Substitutions in a nanobody against a MoaD/ThiS family protein

The surface this nanobody covers is a helix and its neighbouring loops, where charged side chains surround a hydrophobic patch. The target is a MoaD/ThiS family protein from the TACK group of archaea, possibly a single domain of it. Every structure and outcome here comes from computer prediction, and none has been confirmed by experiment.

Target sequence: MITIKIRALFHLKDMLGARELTLKLKEGATIKDLIQILIERYGDKVESVLIGPNGKLNPIITILVNGLQIDFFNGINTTLADGDTVSFIPPVGGG

Starting nanobody: QVQLVESGGGLVQAGGSLKVSCAASGRTFSTLDMAWFRQAPGKEREFVSGILRSGYALYADSVKGRFTISRDNTKNTVSLQMDSLKPEDTAVYYCAAESDWSFGIRRPEAYDYWGQGTQVTVSS

Structure prediction before any mutation:
Amino acid sequence: MITIKIRALFHLKDMLGARELTLKLKEGATIKDLIQILIERYGDKVESVLIGPNGKLNPIITILVNGLQIDFFNGINTTLADGDTVSFIPPVGGG
Amino acid sequence: QVQLVESGGGLVQAGGSLKVSCAASGRTFSTLDMAWFRQAPGKEREFVSGILRSGYALYADSVKGRFTISRDNTKNTVSLQMDSLKPEDTAVYYCAAESDWSFGIRRPEAYDYWGQGTQVTVSS
Repeated sequence: MITIKIRALFHLKDMLGARELTLKLKEGATIKDLIQILIERYGDKVESVLIGPNGKLNPIITILVNGLQIDFFNGINTTLADGDTVSFIPPVGGG
Repeated sequence: QVQLVESGGGLVQAGGSLKVSCAASGRTFSTLDMAWFRQAPGKEREFVSGILRSGYALYADSVKGRFTISRDNTKNTVSLQMDSLKPEDTAVYYCAAESDWSFGIRRPEAYDYWGQGTQVTVSS
């Protein structure tokens, strides 16, 4: 098992009910797994924010792993490690 | 292209068990997210269980605790072990696969590839 810290910045904390939480995941878990687990746990609160009408990740949400955008790694297929921090950031201030 | 072939359906008494399997051929199985859907006569196709390429499993509430999904990447198969079967589980069970982009794992429209289905009948 790996332990991941999840941060939901700005108004996104409402989808989780907290600014920060921790989850335990299987070794080899990806960003996709993490997001699916959040959808399963929190339902429409998370799905309506993170997922667009086409069933894909909402492109206006920024996802960071330890401060770097997931596009720097392997997108939603990025593998997580124990102690990683995953941050969800909305568009703020017009962009 | 991916071809999916289900097997293992049949007739079973209520309270019994059955295992259905789905063999995948074609492109790379390890890059696919897989699911089982079922359709009873006169009803819409409904989600039963799914398994991501990582091995993360999901279940419809109606089957949670009774059904277990698994995948074997060396045999290119996904299986659904169905225990404590009920008459309301009677349906055609379909294997489905999608390759890349959807978090709509519970929705049939998220899946690009479908098997022909296998009949599961649970008698009282």

Residues are numbered sequentially along each chain, without an antibody numbering scheme. Every substitution is made in the binder, on the best design so far, and is judged against that design.

1. In CDR3, Phe103 rests against target Lys32, Ile35, Ile39, Ile51, Lys56, Leu57 and Ile76, and its backbone bonds to target Gly55. Which way does changing phenylalanine 103 to tryptophan shift predicted affinity?

Result: Sharply downward. No reliable complex emerges, so the new contacts are unknown. The larger ring may not fit this mostly hydrophobic pocket.

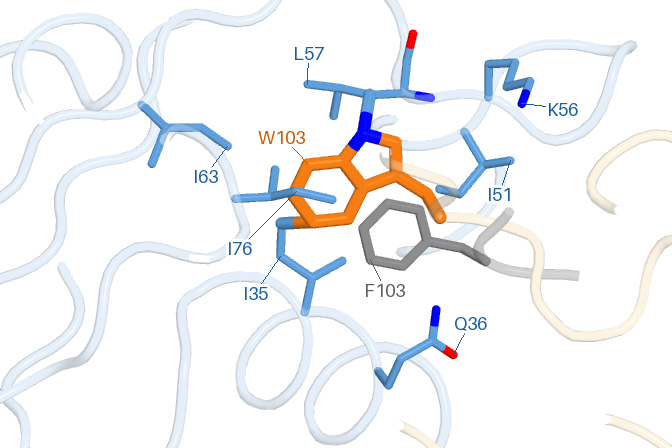
Phenylalanine 103 to tryptophan near target Ile35, Ile51 and Leu57, with the old side chain gray, the new one orange and target residues blue. These views use one predicted model apiece and draw its polar contacts as dashes; a bond that most other predictions lack is treated as absent in the text.

2. The binder's Asp33, in CDR1, forms a salt bridge with target Lys32. Does aspartate 33 to glutamate give tighter, looser or the same predicted binding?

Result: About the same, so Asp33 stays. Glutamate keeps the bridge and also lies against the lysine, suggesting that either acid can reach this flexible partner.

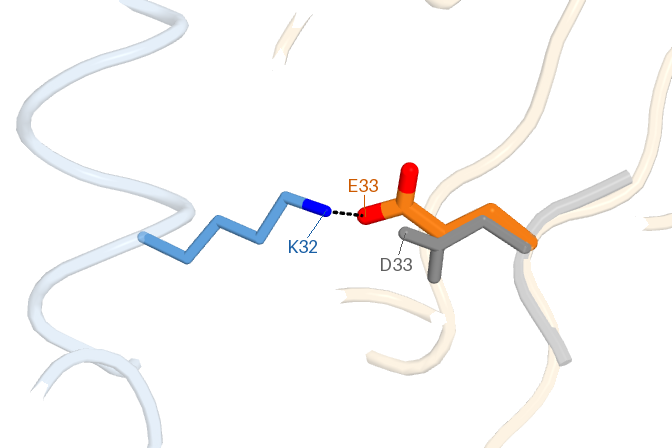
Aspartate 33 to glutamate, with target Lys32.

3. Leu58, in CDR2, touches Gln36 and Glu40 on the target helix. Is leucine 58 to arginine predicted to improve on the best design so far?

Result: No, it is a large step backward. Arginine might seem to suit a nearby glutamate, but the model finds no trustworthy placement, leaving no contacts to explain the loss.

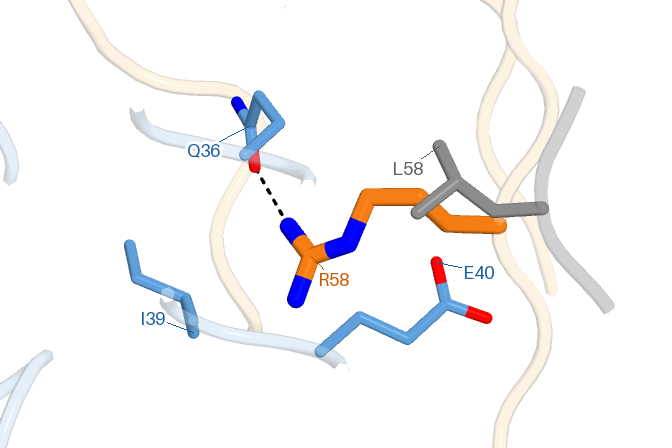
Leucine 58 to arginine, with target Gln36, Ile39 and Glu40.

4. Ser54, in CDR2, hydrogen-bonds to target Asp33, while Leu58 touches target Gln36 and Glu40. What happens to predicted binding with serine 54 to arginine plus leucine 58 to tyrosine?

Result: It decreases greatly, and the binder's position becomes uncertain. Two bulkier side chains may crowd the helix, but neither can be blamed individually.

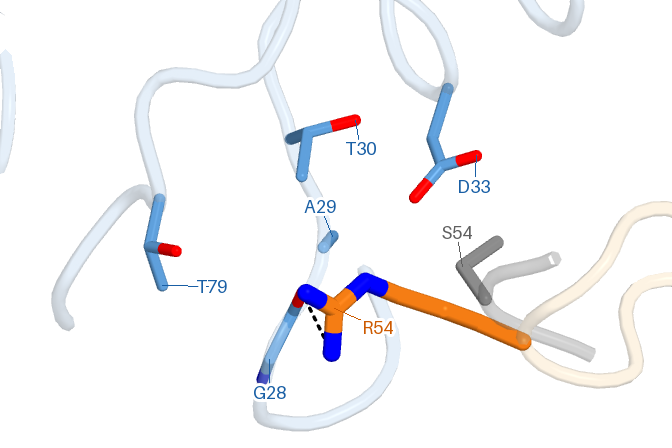
Serine 54 to arginine, with target Thr30, Asp33 and Thr79.

5. Arg106, in CDR3, makes a salt bridge with target Glu40. In which direction does arginine 106 to threonine move expected affinity?

Result: Downward, with no dependable model of the complex. Threonine is short and neutral, so losing the charge pair is the likely cause.

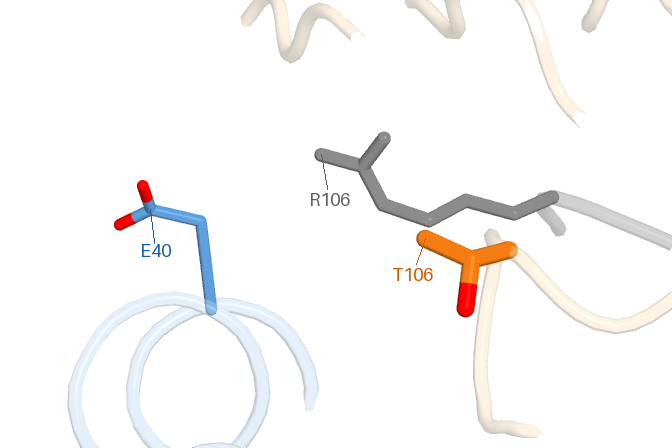
Arginine 106 to threonine, with target Glu40.

6. Asp100, in CDR3, only grazes target Lys32. What is the verdict on aspartate 100 to lysine: tighter, looser or the same in the model?

Result: Tighter in the model, and Lys100 is carried forward. It merely brushes target Lys56, so its own contacts do not explain the gain. The effect may be indirect: binder Trp101 now meets target Asn54 and Gly55, and binder Ser102 gains a backbone hydrogen bond with that glycine.

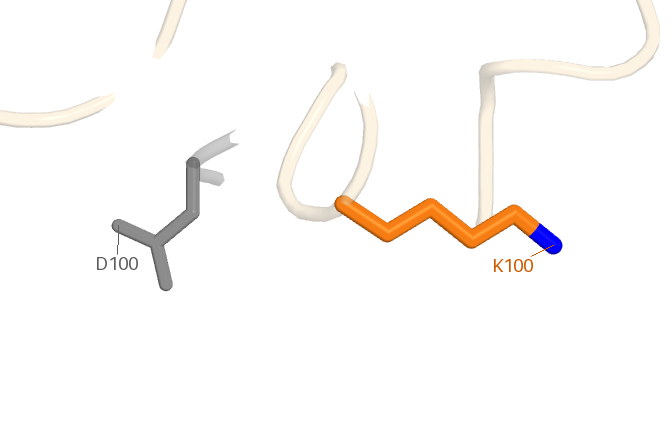
Aspartate 100 to lysine, with the old binder laid onto the new pose and no target residue close enough to draw.

7. Gly104, in CDR3, has only a glancing contact with target Gly55. Is glycine 104 to tyrosine expected to be an improvement?

Result: Yes, predicted binding improves, and Tyr104 is kept. It lies against target Glu47, Ile51 and Gly55 and hydrogen-bonds to the backbone of target Gly52. A ring with a polar tip probably suits this mixed surface, which glycine left uncovered. Binder Trp101 also moves from target Asn54 and Gly55 to Lys32, Ile76 and Asn77.

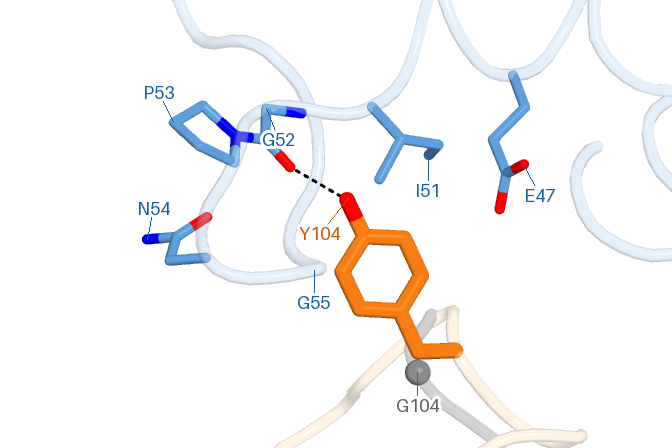
Glycine 104 to tyrosine, with target Glu47, Ile51, Gly52 and Gly55.

8. Ser54 hydrogen-bonds to target Asp33, and Phe103 fills the pocket around target Ile35, Ile51 and Leu57. How does predicted binding respond to serine 54 to aspartate together with phenylalanine 103 to tyrosine?

Result: It falls steeply, and no convincing arrangement is found. One substitution could set two acids against each other, and the other could push a hydroxyl among hydrocarbon side chains. This trial cannot separate them.

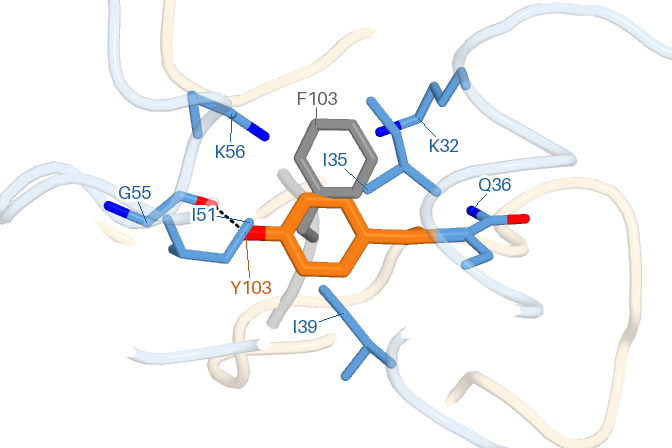
Phenylalanine 103 to tyrosine, with target Ile35, Ile39, Ile51 and Lys56.

9. Ser102, in CDR3, makes a hydrogen bond to target Lys32 that involves the backbone. Which way does serine 102 to isoleucine shift predicted affinity?

Result: Downward. Isoleucine keeps that bond and touches target Gly55 and Lys56, but binder Arg107 loses its salt bridge with target Glu47. In this version of the loop, the extra bulk seems to disturb other contacts without reaching the hydrophobic patch.

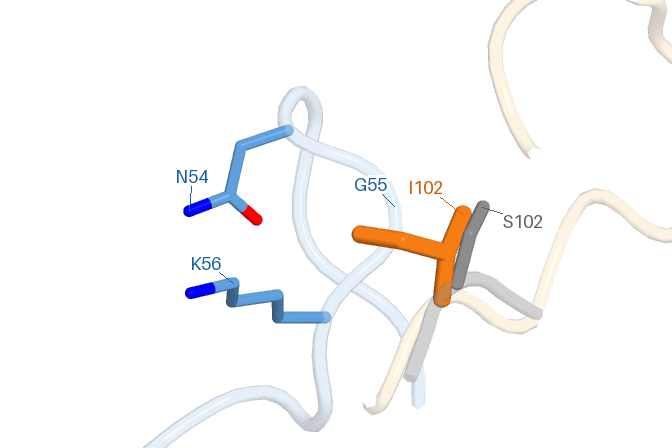
Serine 102 to isoleucine, with target Asn54, Gly55 and Lys56.

10. Arg106 still pairs with target Glu40. Does arginine 106 to glycine make modelled binding tighter, looser or the same?

Result: Looser in the model. Glycine makes no lasting contact, and binder Tyr104 leaves target Glu47. Binder Tyr56 picks up a hydrogen bond to target Glu40 and binder Glu98 pairs with target Lys32, but these apparently cannot replace the arginine.

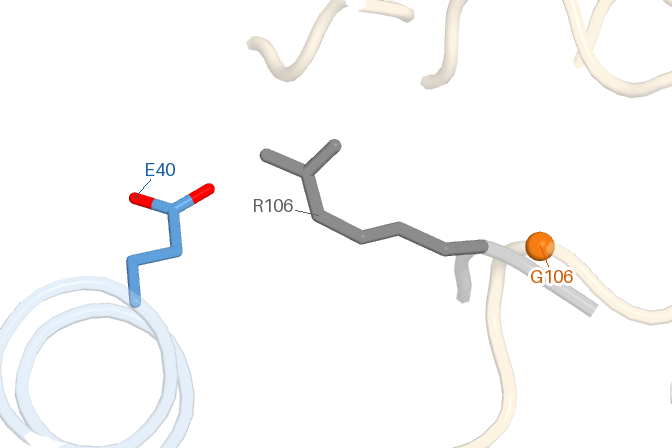
Arginine 106 to glycine, with target Glu40.

11. Phe103 sits among target Ile35, Ile39, Ile51, Leu57 and Ile76. Is phenylalanine 103 to tyrosine, on its own, a predicted improvement?

Result: No, it is a major setback. Tyrosine touches only target Lys56, giving up the pocket and the backbone bond to target Gly55. Burying a hydroxyl there is probably costly. This substitution alone could account for the outcome of trial 8.

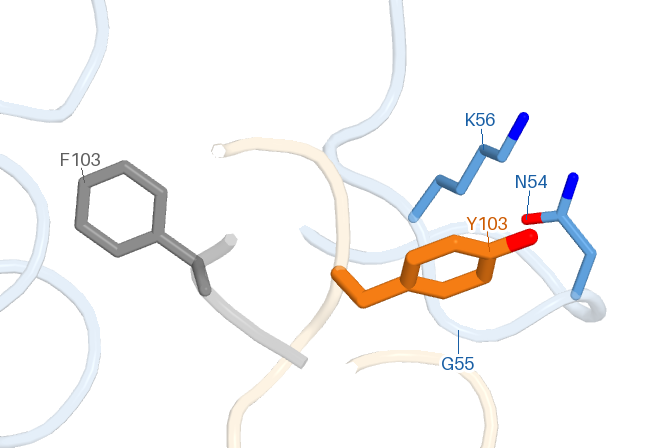
Phenylalanine 103 to tyrosine, with the old binder laid onto the new pose beside target Asn54, Gly55 and Lys56.

12. Phe103 occupies the hydrophobic pocket and Arg106 bridges to target Glu40. What happens to expected binding with phenylalanine 103 to tyrosine plus arginine 106 to glutamate?

Result: Expected binding decreases greatly. Tyrosine reaches target Gln36, Ile39 and Ile51 and keeps the backbone bond to Gly55, but misses Ile35, Leu57 and Ile76. Binder Glu106 finds no stable partner, as might be expected near another acid. Both substitutions may contribute, though tyrosine alone already causes a large predicted loss.

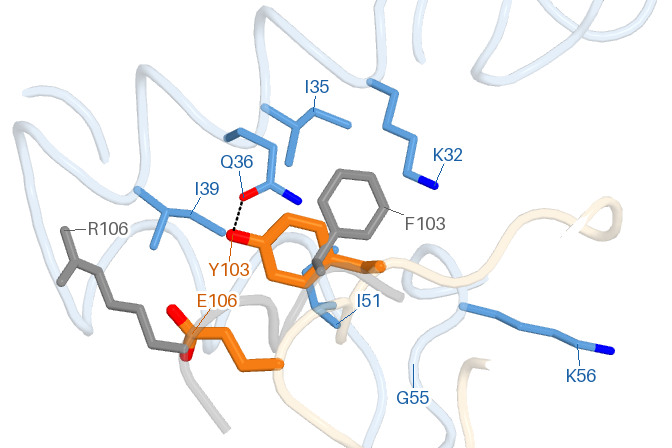
Phenylalanine 103 to tyrosine and arginine 106 to glutamate, with target Ile35, Gln36, Ile39 and Ile51.

13. Ser102 has its backbone hydrogen bond with target Lys32. In which direction does serine 102 to glutamine move predicted affinity?

Result: Downward. Glutamine leans on target Lys56 and loses the bond, while binder Trp101 also parts from target Lys32. As in trial 9, this version of the loop seems to accommodate a larger residue poorly.

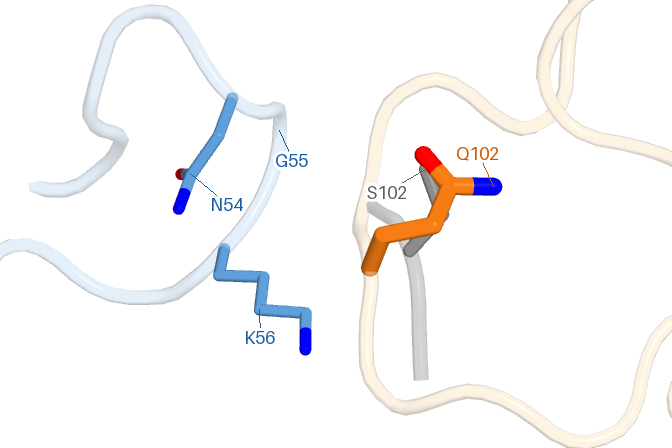
Serine 102 to glutamine, with target Asn54, Gly55 and Lys56.

14. Leu58 touches target Gln36 and Glu40. With Lys100 and Tyr104 now in the binder, is leucine 58 to arginine predicted to bind tighter, looser or the same?

Result: Looser by prediction, though the drop is smaller than in trial 3. Arg58 forms a salt bridge with target Glu40, but binder Arg106 loses its own, and the leucine's contact with target Gln36 disappears. The two arginines probably compete for one acid.

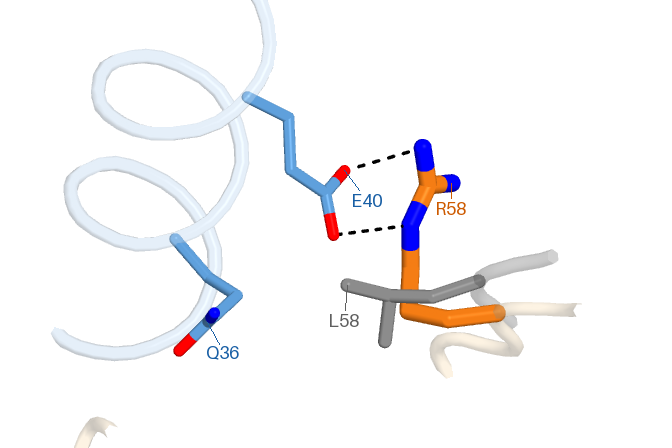
Leucine 58 to arginine, with target Gln36 and Glu40.

15. In CDR3, Lys100 brushes target Lys56, and Trp101 lies against target Lys32, Ile76 and Asn77. Is lysine 100 to aspartate plus tryptophan 101 to serine predicted to improve the design?

Result: Yes, predicted binding improves, and both are kept. The restored Asp100 makes a backbone hydrogen bond with target Lys56. Ser101 touches target Ile76 and hydrogen-bonds to Asn77, while binder Glu98 pairs with target Lys32. Removing the large ring may let the loop settle differently, but neither substitution can take the credit alone. With trial 6, this suggests that position 100 has no fixed charge preference.

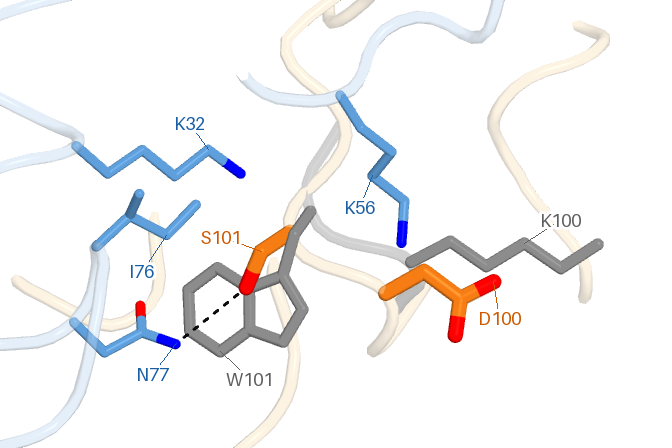
Lysine 100 to aspartate and tryptophan 101 to serine, with target Lys32, Lys56, Ile76 and Asn77.

16. Ser102, now following Asp100 and Ser101, has a backbone hydrogen bond with target Lys32. What happens to predicted binding with serine 102 to isoleucine?

Result: It increases, and Ile102 is kept. Isoleucine now nestles against target Lys32, Leu57 and Ile76 and bonds backbone to backbone with Leu57. Binder Arg53 takes over the hydrogen bond to target Asn77 from Ser101. The contrast with trial 9 suggests that the altered neighbours let isoleucine reach the hydrophobic patch.

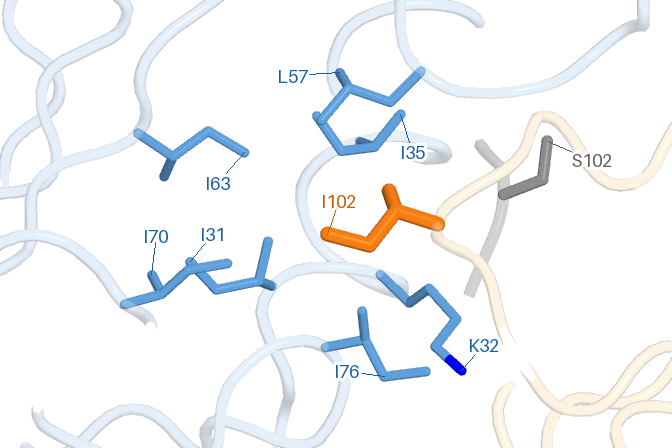
Serine 102 to isoleucine, with the old binder laid onto the new pose near target Lys32, Ile35, Leu57 and Ile76.

The design from trial 16 is the best overall, with a confidently modelled interface and far better predicted binding than the start. It carries tryptophan 101 to serine, serine 102 to isoleucine and glycine 104 to tyrosine.

Final nanobody: QVQLVESGGGLVQAGGSLKVSCAASGRTFSTLDMAWFRQAPGKEREFVSGILRSGYALYADSVKGRFTISRDNTKNTVSLQMDSLKPEDTAVYYCAAESDSIFYIRRPEAYDYWGQGTQVTVSS

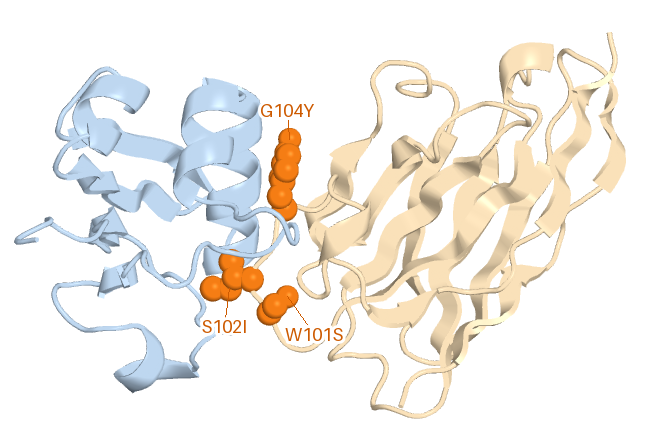
The whole final complex, with the target pale blue, the binder pale orange and side chains that differ from the start as orange spheres.

The predictions favor a CDR3 that covers the target's hydrophobic patch while bonding to the adjacent loop backbone. In the final model, binder Ile102 covers target Leu57 and Ile76, and Tyr104 covers Ile39 and Ile51 and hydrogen-bonds to Glu40. Between them, Phe103 now lies against target Lys32 and Lys56. Isoleucine at 102 is favored after Asp100 and Ser101, but not after Lys100 and Trp101.

Around the patch, the predictions favor complementary charges: an acid at binder position 33 for target Lys32, and arginine at 106 for target Glu40. The final model also pairs binder Arg107 with target Glu47, and binder Glu98 and Asp112 with target Lys56, though these positions are never varied. Along the helix it retains the small, polar Ser54 and the hydrophobic Leu58, with Leu52 and Tyr56 alongside.

The predictions argue against removing Arg106, placing a competing arginine at 58, or replacing Phe103 with tyrosine or tryptophan, although those rings are tested only in earlier forms of the loop.